Redesigning a minibinder against an SMI1/KNR4 family protein

The target is an SMI1/KNR4 family protein from Eubacteriales, possibly a single domain of it.

Target sequence: MENAWKYKIDLKDPQAFAKVETLREIRIPKELRQFIEEHNAATPSNYHFMVGSTERVFGAVLSYDESETEADRVYPALDAIKNKKLIPFAIDPFGNYICYALDKNEVVFWDHETEDVTSTGKNLKQFIENLY

Starting binder sequence: MLSIEELREALKKIFDEAIEETKSNVEYESGQSGDSLFFDLFRTDPKGPERLLATIGVDGDNYKVRAPRDKRTEELVNKIIERIKKL

Computed backbone of the complex, before any changes:
Amino acid sequence: MENAWKYKIDLKDPQAFAKVETLREIRIPKELRQFIEEHNAATPSNYHFMVGSTERVFGAVLSYDESETEADRVYPALDAIKNKKLIPFAIDPFGNYICYALDKNEVVFWDHETEDVTSTGKNLKQFIENLY
Amino acid sequence: MLSIEELREALKKIFDEAIEETKSNVEYESGQSGDSLFFDLFRTDPKGPERLLATIGVDGDNYKVRAPRDKRTEELVNKIIERIKKL
């Protein structure tokens, strides 16, 4: 039932979150920050989730280190996603992003082909606990 | 059109051949979501940490490659892409 997380790369920059907060003019919720610190770049053993009636894949947590060379970084997602209230934290195998939506404190799915945003209907804790 | 199992076996053959040709110390695991496949490629160094080198997603005739900028990984991934295009 509990996820096994593999391929973690420890965050090295103590200013990693401050840089993103400055760039987006937002504050990253403590719960999200702790999750990223614990699982930076990591891949879960249970990786499926539903978005509406469509099954999707949690590929990996994005690395918040700006200088990261061995994992997908958050910075391309920050460039791609125009809505500054969406904080990307994970990527799927196909280049879509999994984001925290600040306005509703929920996890949403961002489609890179259409730029559509679809709610998972879950907050962060619920989302992670329900990966299957 | 190949079945999902036929596609999986064809891709495994492509990966095995490319790994051998590049003399890469790389393994892979496959995953599936619906009709889409993905493969995680990782380095197997018994003295070092395991590292996810690339993820290759395949959906029908389309594919997507996610790989960090790493010269060793780039050569392997390019050979895989060349072979996938010939399917």
């Amino acid at each position: 039932m509990e996820n096994a997380w593999k391929y973690k790369i420890d965050l090295k920059d103590p200013q990693a979150f401050a840089k993103v907060e400055t760039l987006r003019e937002i504050r990253i919720p403590k719960e999200l920050r702790q999750f990223i610190e614990e699982h930076n770049a990591a891949t879960p053993s249970n990786y499926h989730f539903m978005v509406g009636s469509t099954e999707r894949v949690f590929g990996a947590v994005l690395s918040y280190d700006e200088s990261e060379t061995e994992a997908d970084r958050v910075y391309p997602a920050l460039d791609a996603i125009k809505n500054k209230k969406l904080i990307p934290f994970a990527i799927d195998p196909f280049g879509n992003y999994i984001c925290y939506a600040l306005d509703k404190n929920e996890v949403v799915f961002w489609d890179h082909e259409t730029e559509d945003v679809t709610s998972t209907g879950k907050n962060l804790k619920q989302f992670i606990e329900n990966l299957y | 059109m190949l079945s999902i199992e036929e596609l999986r076996e064809a891709l495994k053959k492509i990966f095995d051949e490319a790994i051998e040709e590049t003399k890469s110390n790389v393994e892979y695991e496959s995953g599936q979501s619906g009709d889409s496949l993905f493969f995680d490629l990782f380095r197997t160094d018994p003295k070092g940490p395991e590292r996810l080198l690339a993820t290759i997603g395949v959906d029908g005739d389309n594919y997507k490659v996610r790989a960090p900028r790493d010269k060793r990984t780039e050569e392997l991934v390019n050979k895989i892409i060349e072979r996938i295009k010939k399917l």

All structures and changes in binding described here are predicted, not measured.

Round 1 changes the binder by L52→K/K64→T. L52, on the binder's third strand, rests against target Y7, and K64, on the fourth, against target F94. Predicted binding improves over the starting design, and the variant becomes the current lead. K52 keeps Y7 and hydrogen-bonds to target T43 and the backbone of target G59, while T64 stays on F94. Lysine probably suits this spot because its carbon stem can cover a ring while its tip reaches polar partners, though either change could be responsible.

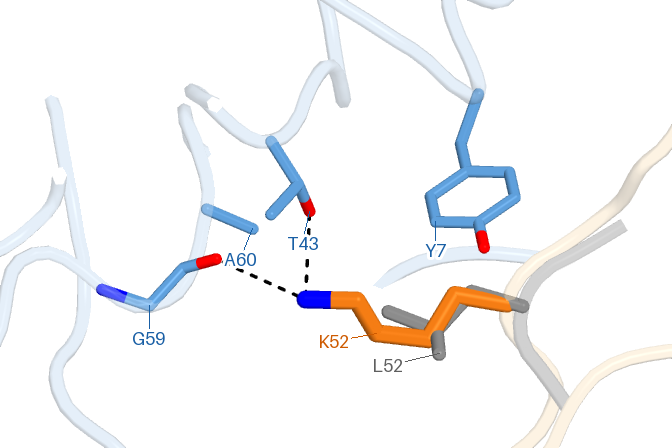
L52→K beside target Y7, T43, G59 and A60, with the old side chain gray, the new one orange and target residues blue. Each close-up shows one of several predicted models, with close polar atoms joined by dashes; a bond that most other predictions lack is treated as absent in the text.

Round 2 tries S33→V/D59→E. S33, on the first strand, hydrogen-bonds to the backbone of target E55; D59, on the third, has no lasting contact. Relative to the current lead, computed binding improves, and both changes are kept. V33 trades the hydrogen bond for packing against target E55, V57 and F94. E59 also reaches F94, despite the nearby like charge of target E113. Fuller coverage of this nonpolar patch is the likely benefit.

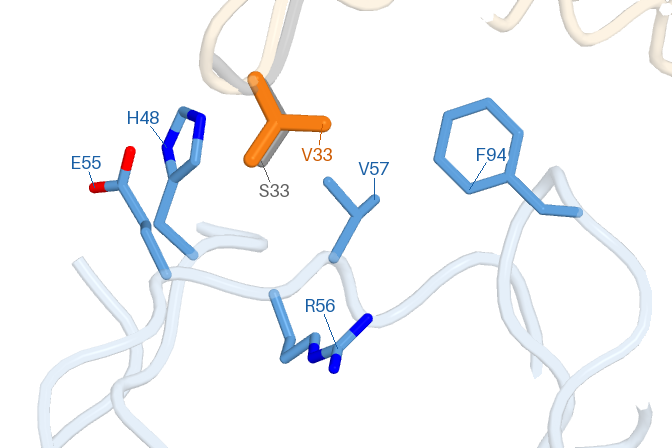
S33→V with target H48, E55, R56, V57 and F94.

Round 3 brings F42→R/R66→Y. F42, on the second strand, lies against target Y7. R66, on the fourth, forms a salt bridge with target D72 and leans on target I91. Where these changes are made, predicted affinity slips, so the lead stands. R42 still meets Y7, and Y66 touches target D72, I91 and G95, but the salt bridge is gone, as is another between binder E50 and target K6. Arginine may be a poorer partner for Y7, or tyrosine an awkward shape beside I91.

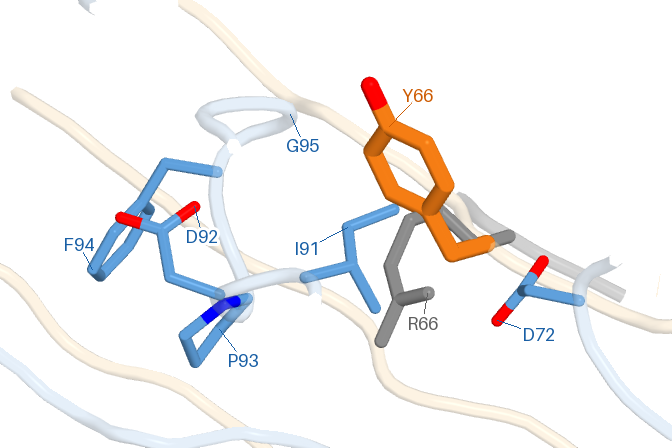
R66→Y with target D72, I91, D92, P93, F94 and G95.

Round 4 makes L37→A/T64→V. L37, on the second strand, only grazes target F94, while T64 packs against it. Next to the current lead, the variant is predicted to bind worse and is dropped. The contacts look much the same and do not explain the loss. Leucine may support the binder's own fold, or threonine's hydroxyl may matter.

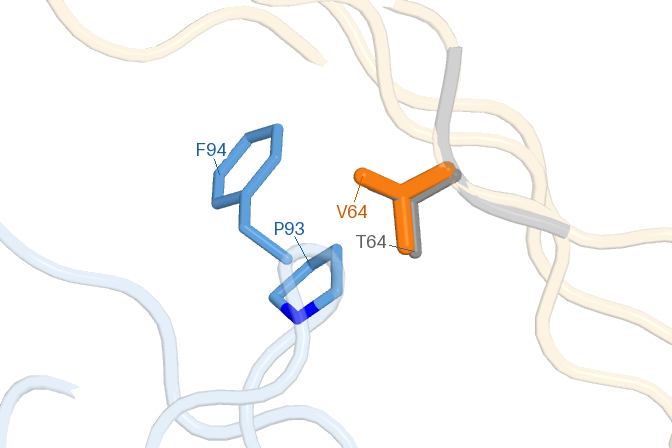
T64→V with target P93 and F94.

Round 5 tests R51→W/T55→H, both on the third strand. R51 touches target I9 and forms a salt bridge with target E70; T55 sits on target P93. Computationally, this binder compares very unfavorably with the current lead and is discarded. No reliable bound arrangement emerges, so its contacts are unknown. Tryptophan cannot supply the charge that pairs with E70, and histidine may crowd P93.

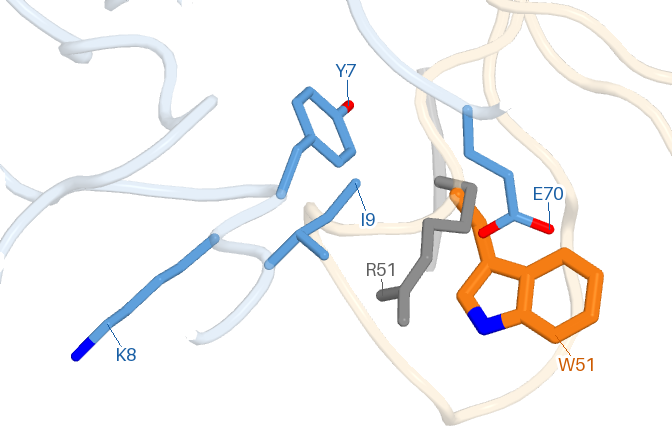
R51→W, laid onto the earlier design's pose, with target Y7, K8, I9 and E70.

Round 6 introduces F38→L/R43→Q on the second strand. F38 nestles among target Y47, V57, P93 and F94, whereas R43 just brushes target E70. With these changes, the binder is expected to bind far less strongly, and the lead is unchanged. The model cannot place it with confidence. F38 has more contact to lose, so a leucine too small for that hydrophobic site is the likelier cause.

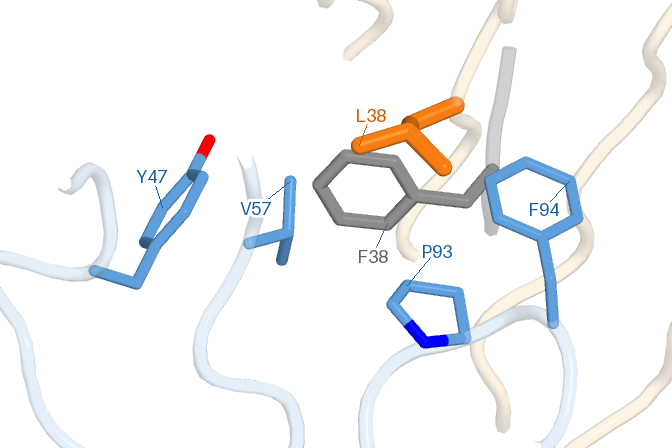
F38→L with target Y47, V57, P93 and F94.

Round 7 pairs V33→S/G57→S. V33 covers target E55, V57 and F94, and G57, on the third strand, lightly touches target P93 and F94. Predicted binding deteriorates sharply against the current lead, and neither change is kept. S33 regains its hydrogen bond to the E55 backbone. S57 bonds to the P93 backbone and presses on F94, while binder T64 loses that ring. The new bonds apparently cannot repay the lost packing, and even a small side chain may be intrusive at position 57.

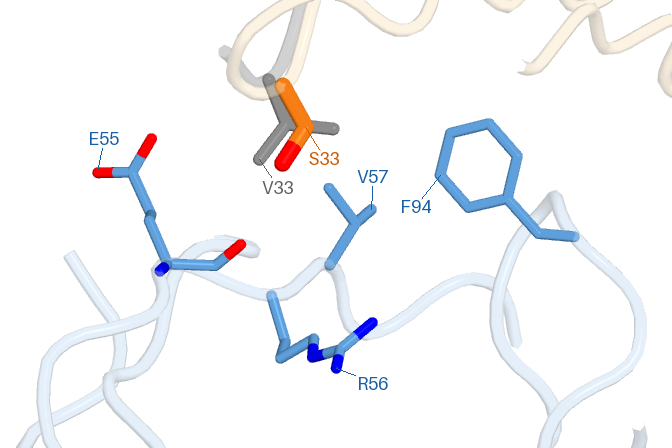
V33→S with target E55, R56, V57 and F94.

Round 8 applies R51→L/G57→W, replacing the arginine paired with target E70 and the glycine beside target P93 and F94. Relative to the current lead, modelled binding falls steeply, and the variant is rejected. It has no dependable docked position. Leucine forfeits the charge pair, and tryptophan plausibly needs far more room than glycine leaves; either could suffice.

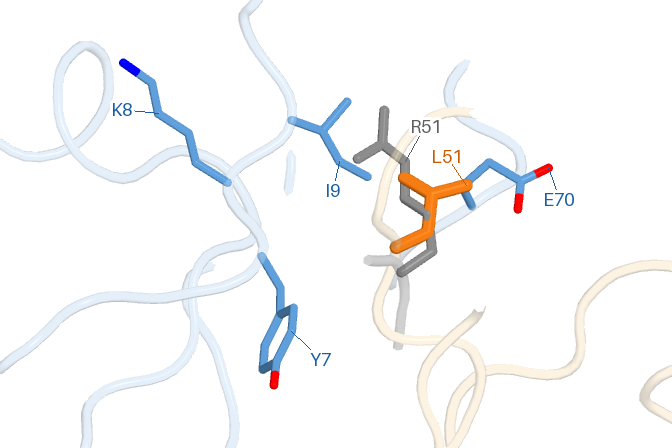
R51→L with target Y7, K8, I9 and E70.

Round 9 makes N62→K/R66→L on the fourth strand. N62 has no persistent contact, and R66 still pairs with target D72 and touches target I91. Here predicted affinity climbs, giving a new lead. K62 forms a salt bridge with target E113, and L66 settles on target I91 and P93. The D72 bridge is therefore dispensable in this combination, which also makes it a less convincing explanation for round 3. Compact hydrophobic packing and the new charge pair may both contribute.

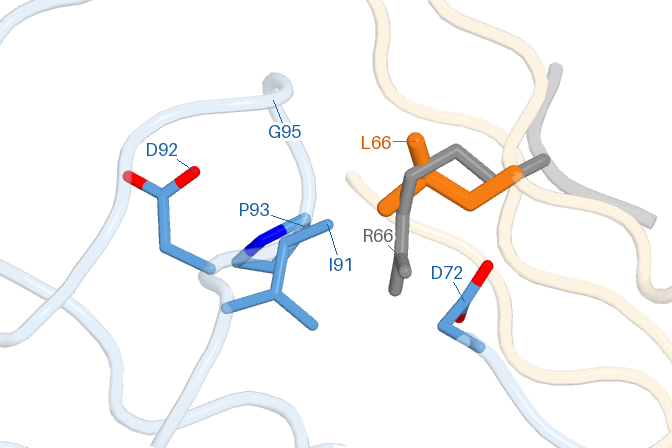
R66→L with target D72, I91, D92, P93 and G95.

Round 10 tries S36→T/F38→W on the second strand. S36 lies against target F94, and F38 occupies the site lined by target Y47, V57, P93 and F94. Next to the current lead, this variant is predicted to bind much worse, so it is set aside. Its placement on the target is too uncertain to read. Both changes add bulk near F94 and may overfill a snug fit.

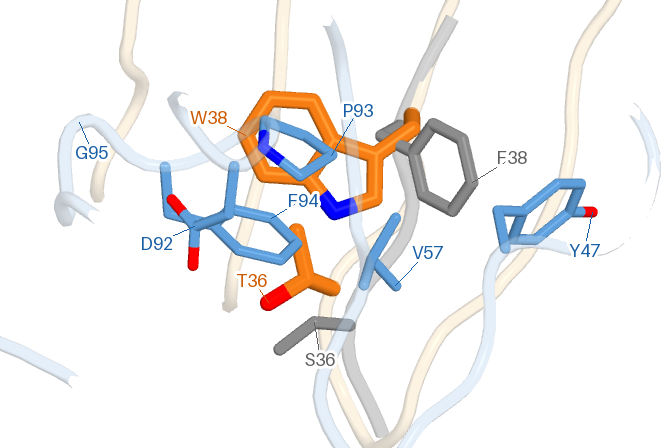
F38→W and S36→T, laid onto the earlier design's pose, with target Y47, V57, D92, P93, F94 and G95.

Round 11 tests D40→N/P49→K, on the second and third strands, where neither old residue holds a steady contact. Computationally, this binder compares favorably with the current lead and replaces it. N40 skims target Y7 and T43, and K49 hydrogen-bonds to the backbone of target K8. Elsewhere, binder E29 gains a salt bridge to target K6 and a hydrogen bond to Y7, and binder R69 bonds to the backbone of target E68. Removing a proline or a charge may let this edge of the binder settle closer.

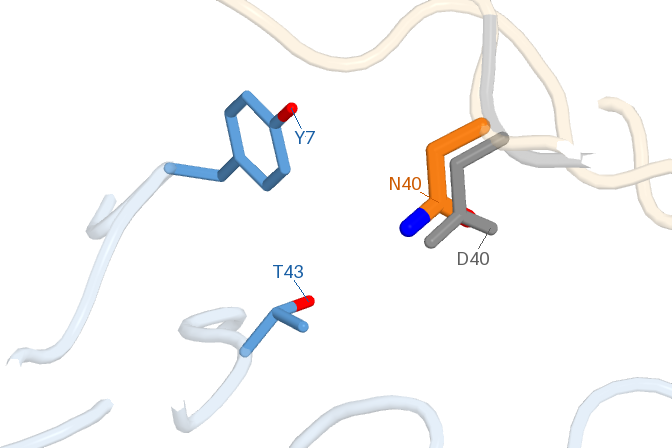
D40→N with target Y7 and T43.

Round 12 brings Y63→I/P68→Q. Y63, on the fourth strand, does not engage the target, while P68, in the following loop, rests on target E70 and A71. So changed, the binder is expected to bind more strongly, and it becomes the lead. Q68 keeps that packing and hydrogen-bonds to the A71 backbone, though binder R69 loses its bond to target E68. Glutamine can donate a hydrogen bond where proline cannot, which may help. I63 stays out of contact, so any effect it has is probably indirect.

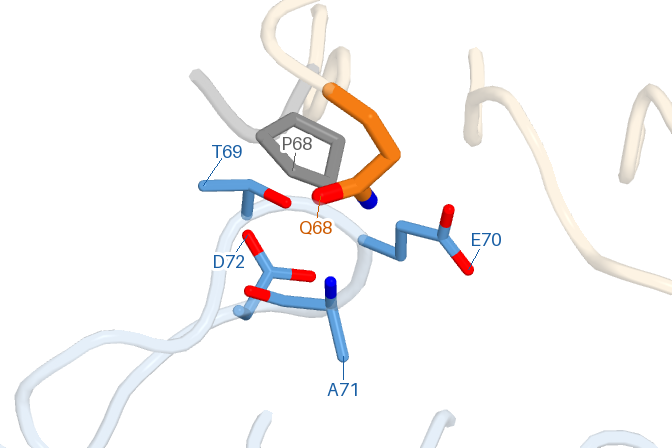
P68→Q with target T69, E70, A71 and D72.

Round 13 introduces E50→P/E59→Y on the third strand. E50 pairs with target K6 and touches target Y7; E59 lies on target F94. Predicted binding deteriorates versus the current lead, which stays in place. P50 keeps Y7 and Y59 keeps F94, but the salt bridge from position 50 disappears. That loss is a plausible cause, as is proline's tendency to disrupt a strand.

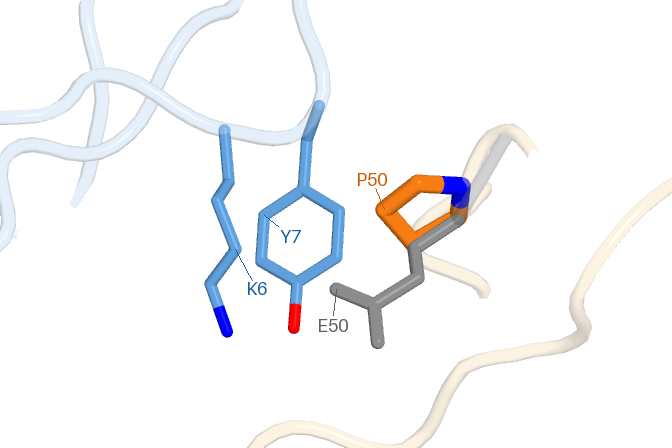
E50→P with target K6 and Y7.

Round 14 combines V33→N/T64→V. In the current lead, V33 contacts target H48, E55, R56, V57 and F94, and T64 touches F94. Relative to that lead, computed binding drops greatly, and the pair is abandoned. V64 still meets F94, while N33 retains packing only on V57 and bonds to the E55 backbone. As with serine, a polar residue at 33 seems a poor substitute for broad packing, although T64→V also featured in the milder loss of round 4.

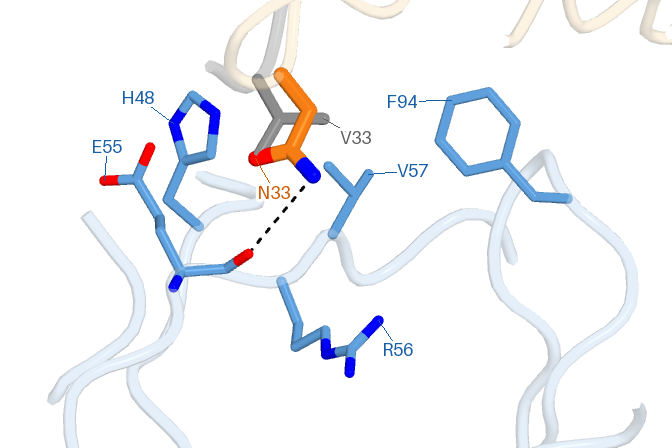
V33→N with target H48, E55, R56, V57 and F94.

Round 15 makes E59→K/Q68→R. E59 touches target F94, and Q68 packs on target E70 and A71 and bonds to the A71 backbone. Predicted affinity is roughly preserved, and the current lead is retained. K59 still reaches F94 but sits near the like charge of target R56. R68 gives up A71 for a salt bridge with E70. These may be even trades, or a gain at one position may mask a loss at the other.

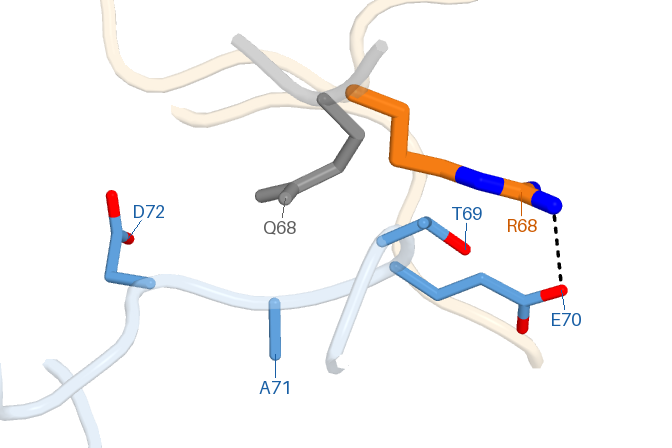
Q68→R with target T69, E70, A71 and D72.

Round 16 tries F38→Y/R69→K. F38 packs among target Y47, V57, P93 and F94, while the loop residue R69 hardly reaches target T69. Next to the current lead, the variant is predicted to bind far worse and is not kept. K69 makes a backbone hydrogen bond with T69, but Y38 loses Y47. Despite some new bonds elsewhere, binder E29 lets go of target K6 and Y7, and binder Q32 loses its backbone bond to target H48. The added hydroxyl may fit badly and shift the first strand.

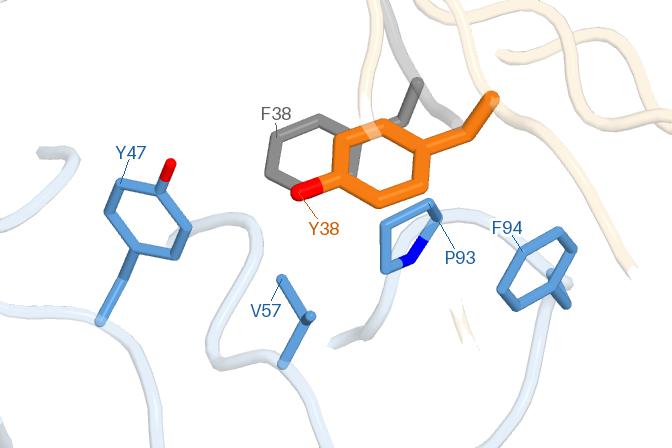
F38→Y with target Y47, V57, P93 and F94.

Round 17 tests F42→L/T64→Y, at residues resting on target Y7 and F94 respectively. Computationally, this binder compares unfavorably with the current lead, which carries on. L42 keeps Y7, and Y64 keeps F94 while reaching target H112 and hydrogen-bonding to target E113. Binder E29, however, loses its salt bridge to target K6. Extra contacts need not mean a better fit; as in round 3, giving up the ring at 42 may be costly.

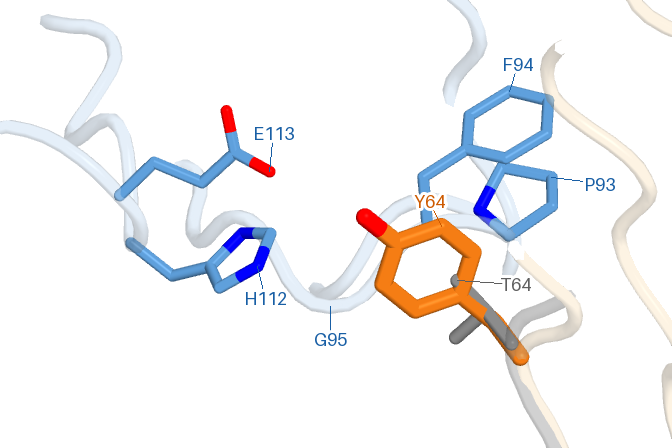
T64→Y with target P93, F94, G95, H112 and E113.

Round 18 applies L37→A/F38→L. L37 is at the fringe of target F94, and F38 meets target Y47, V57, P93 and F94. With this pair, the binder is expected to bind much less strongly, and the lead holds. A37 loses touch with the target, L38 no longer reaches Y47, and binder E59 leaves F94, though new hydrogen bonds appear elsewhere. Every replacement of F38 has accompanied a large predicted loss, suggesting a site matched to phenylalanine, but none was tested alone.

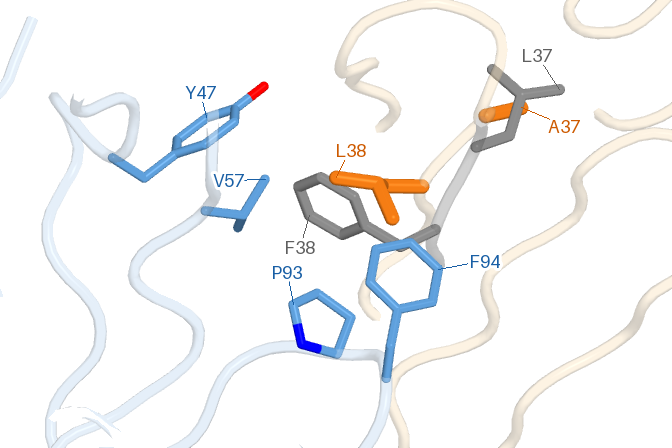
F38→L and L37→A with target Y47, V57, P93 and F94.

Round 19 makes K52→A/L66→M. K52 lies on target Y7 and hydrogen-bonds to target T43; L66 covers target I91 and P93. Predicted binding deteriorates markedly versus the current lead, and both changes are discarded. A52 keeps only Y7, and M66 touches I91 and target G59 but leaves P93. Binder E29 and Q32 also lose their bonds to the target. Losing lysine's polar reach and leucine's branched shape may together loosen the whole sheet.

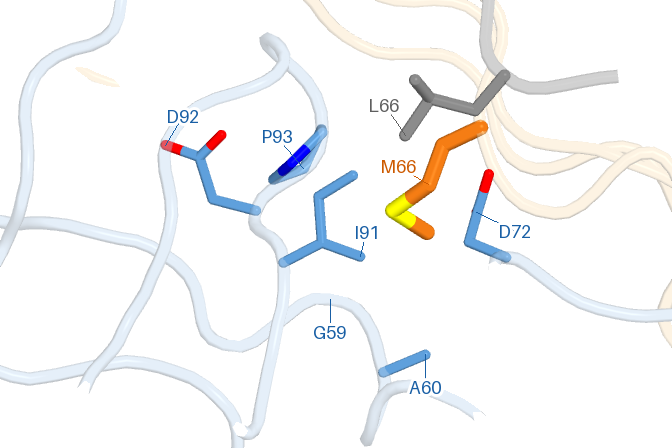
L66→M with target G59, A60, D72, I91, D92 and P93.

The best design overall is the lead from round 12, predicted to bind far better than the start through a confidently modelled interface. It carries S33→V/D40→N/P49→K/L52→K/D59→E/N62→K/Y63→I/K64→T/R66→L/P68→Q.

Final binder sequence: MLSIEELREALKKIFDEAIEETKSNVEYESGQVGDSLFFNLFRTDPKGKERKLATIGVEGDKITVLAQRDKRTEELVNKIIERIKKL

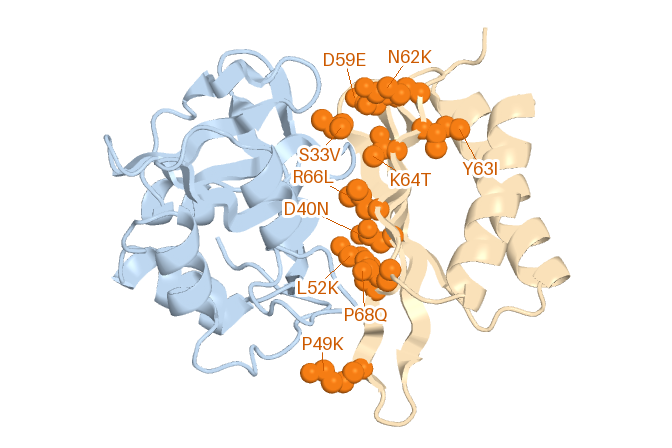
The whole final complex, with the target pale blue, the binder pale orange and side chains that differ from the start as orange spheres.

Because the changes came in pairs, preferences at single positions remain inferences. The predictions favor close packing over target Y47, V57, I91, P93 and F94. On the binder, that means phenylalanine at 38, valine at 33 and leucine at 66, surrounded by the small S36, T55, G57 and T64. Position 59 appears to accept a long side chain of either charge against F94.

Around this center, the predictions favor complementary partners: binder E29 and E50 for target K6, R51 for target E70, and K62 for target E113. Target Y7 is well served by binder F42 and by K52, which also reaches target T43. Binder Q32 and K49 bond to target H48 and the K8 backbone respectively, and the loop at 68 suits glutamine or perhaps arginine. The things to avoid are replacing F38 or F42, polar residues at 33, added bulk at 36, 55 or 57, and removing the charges at 50, 51 or 52.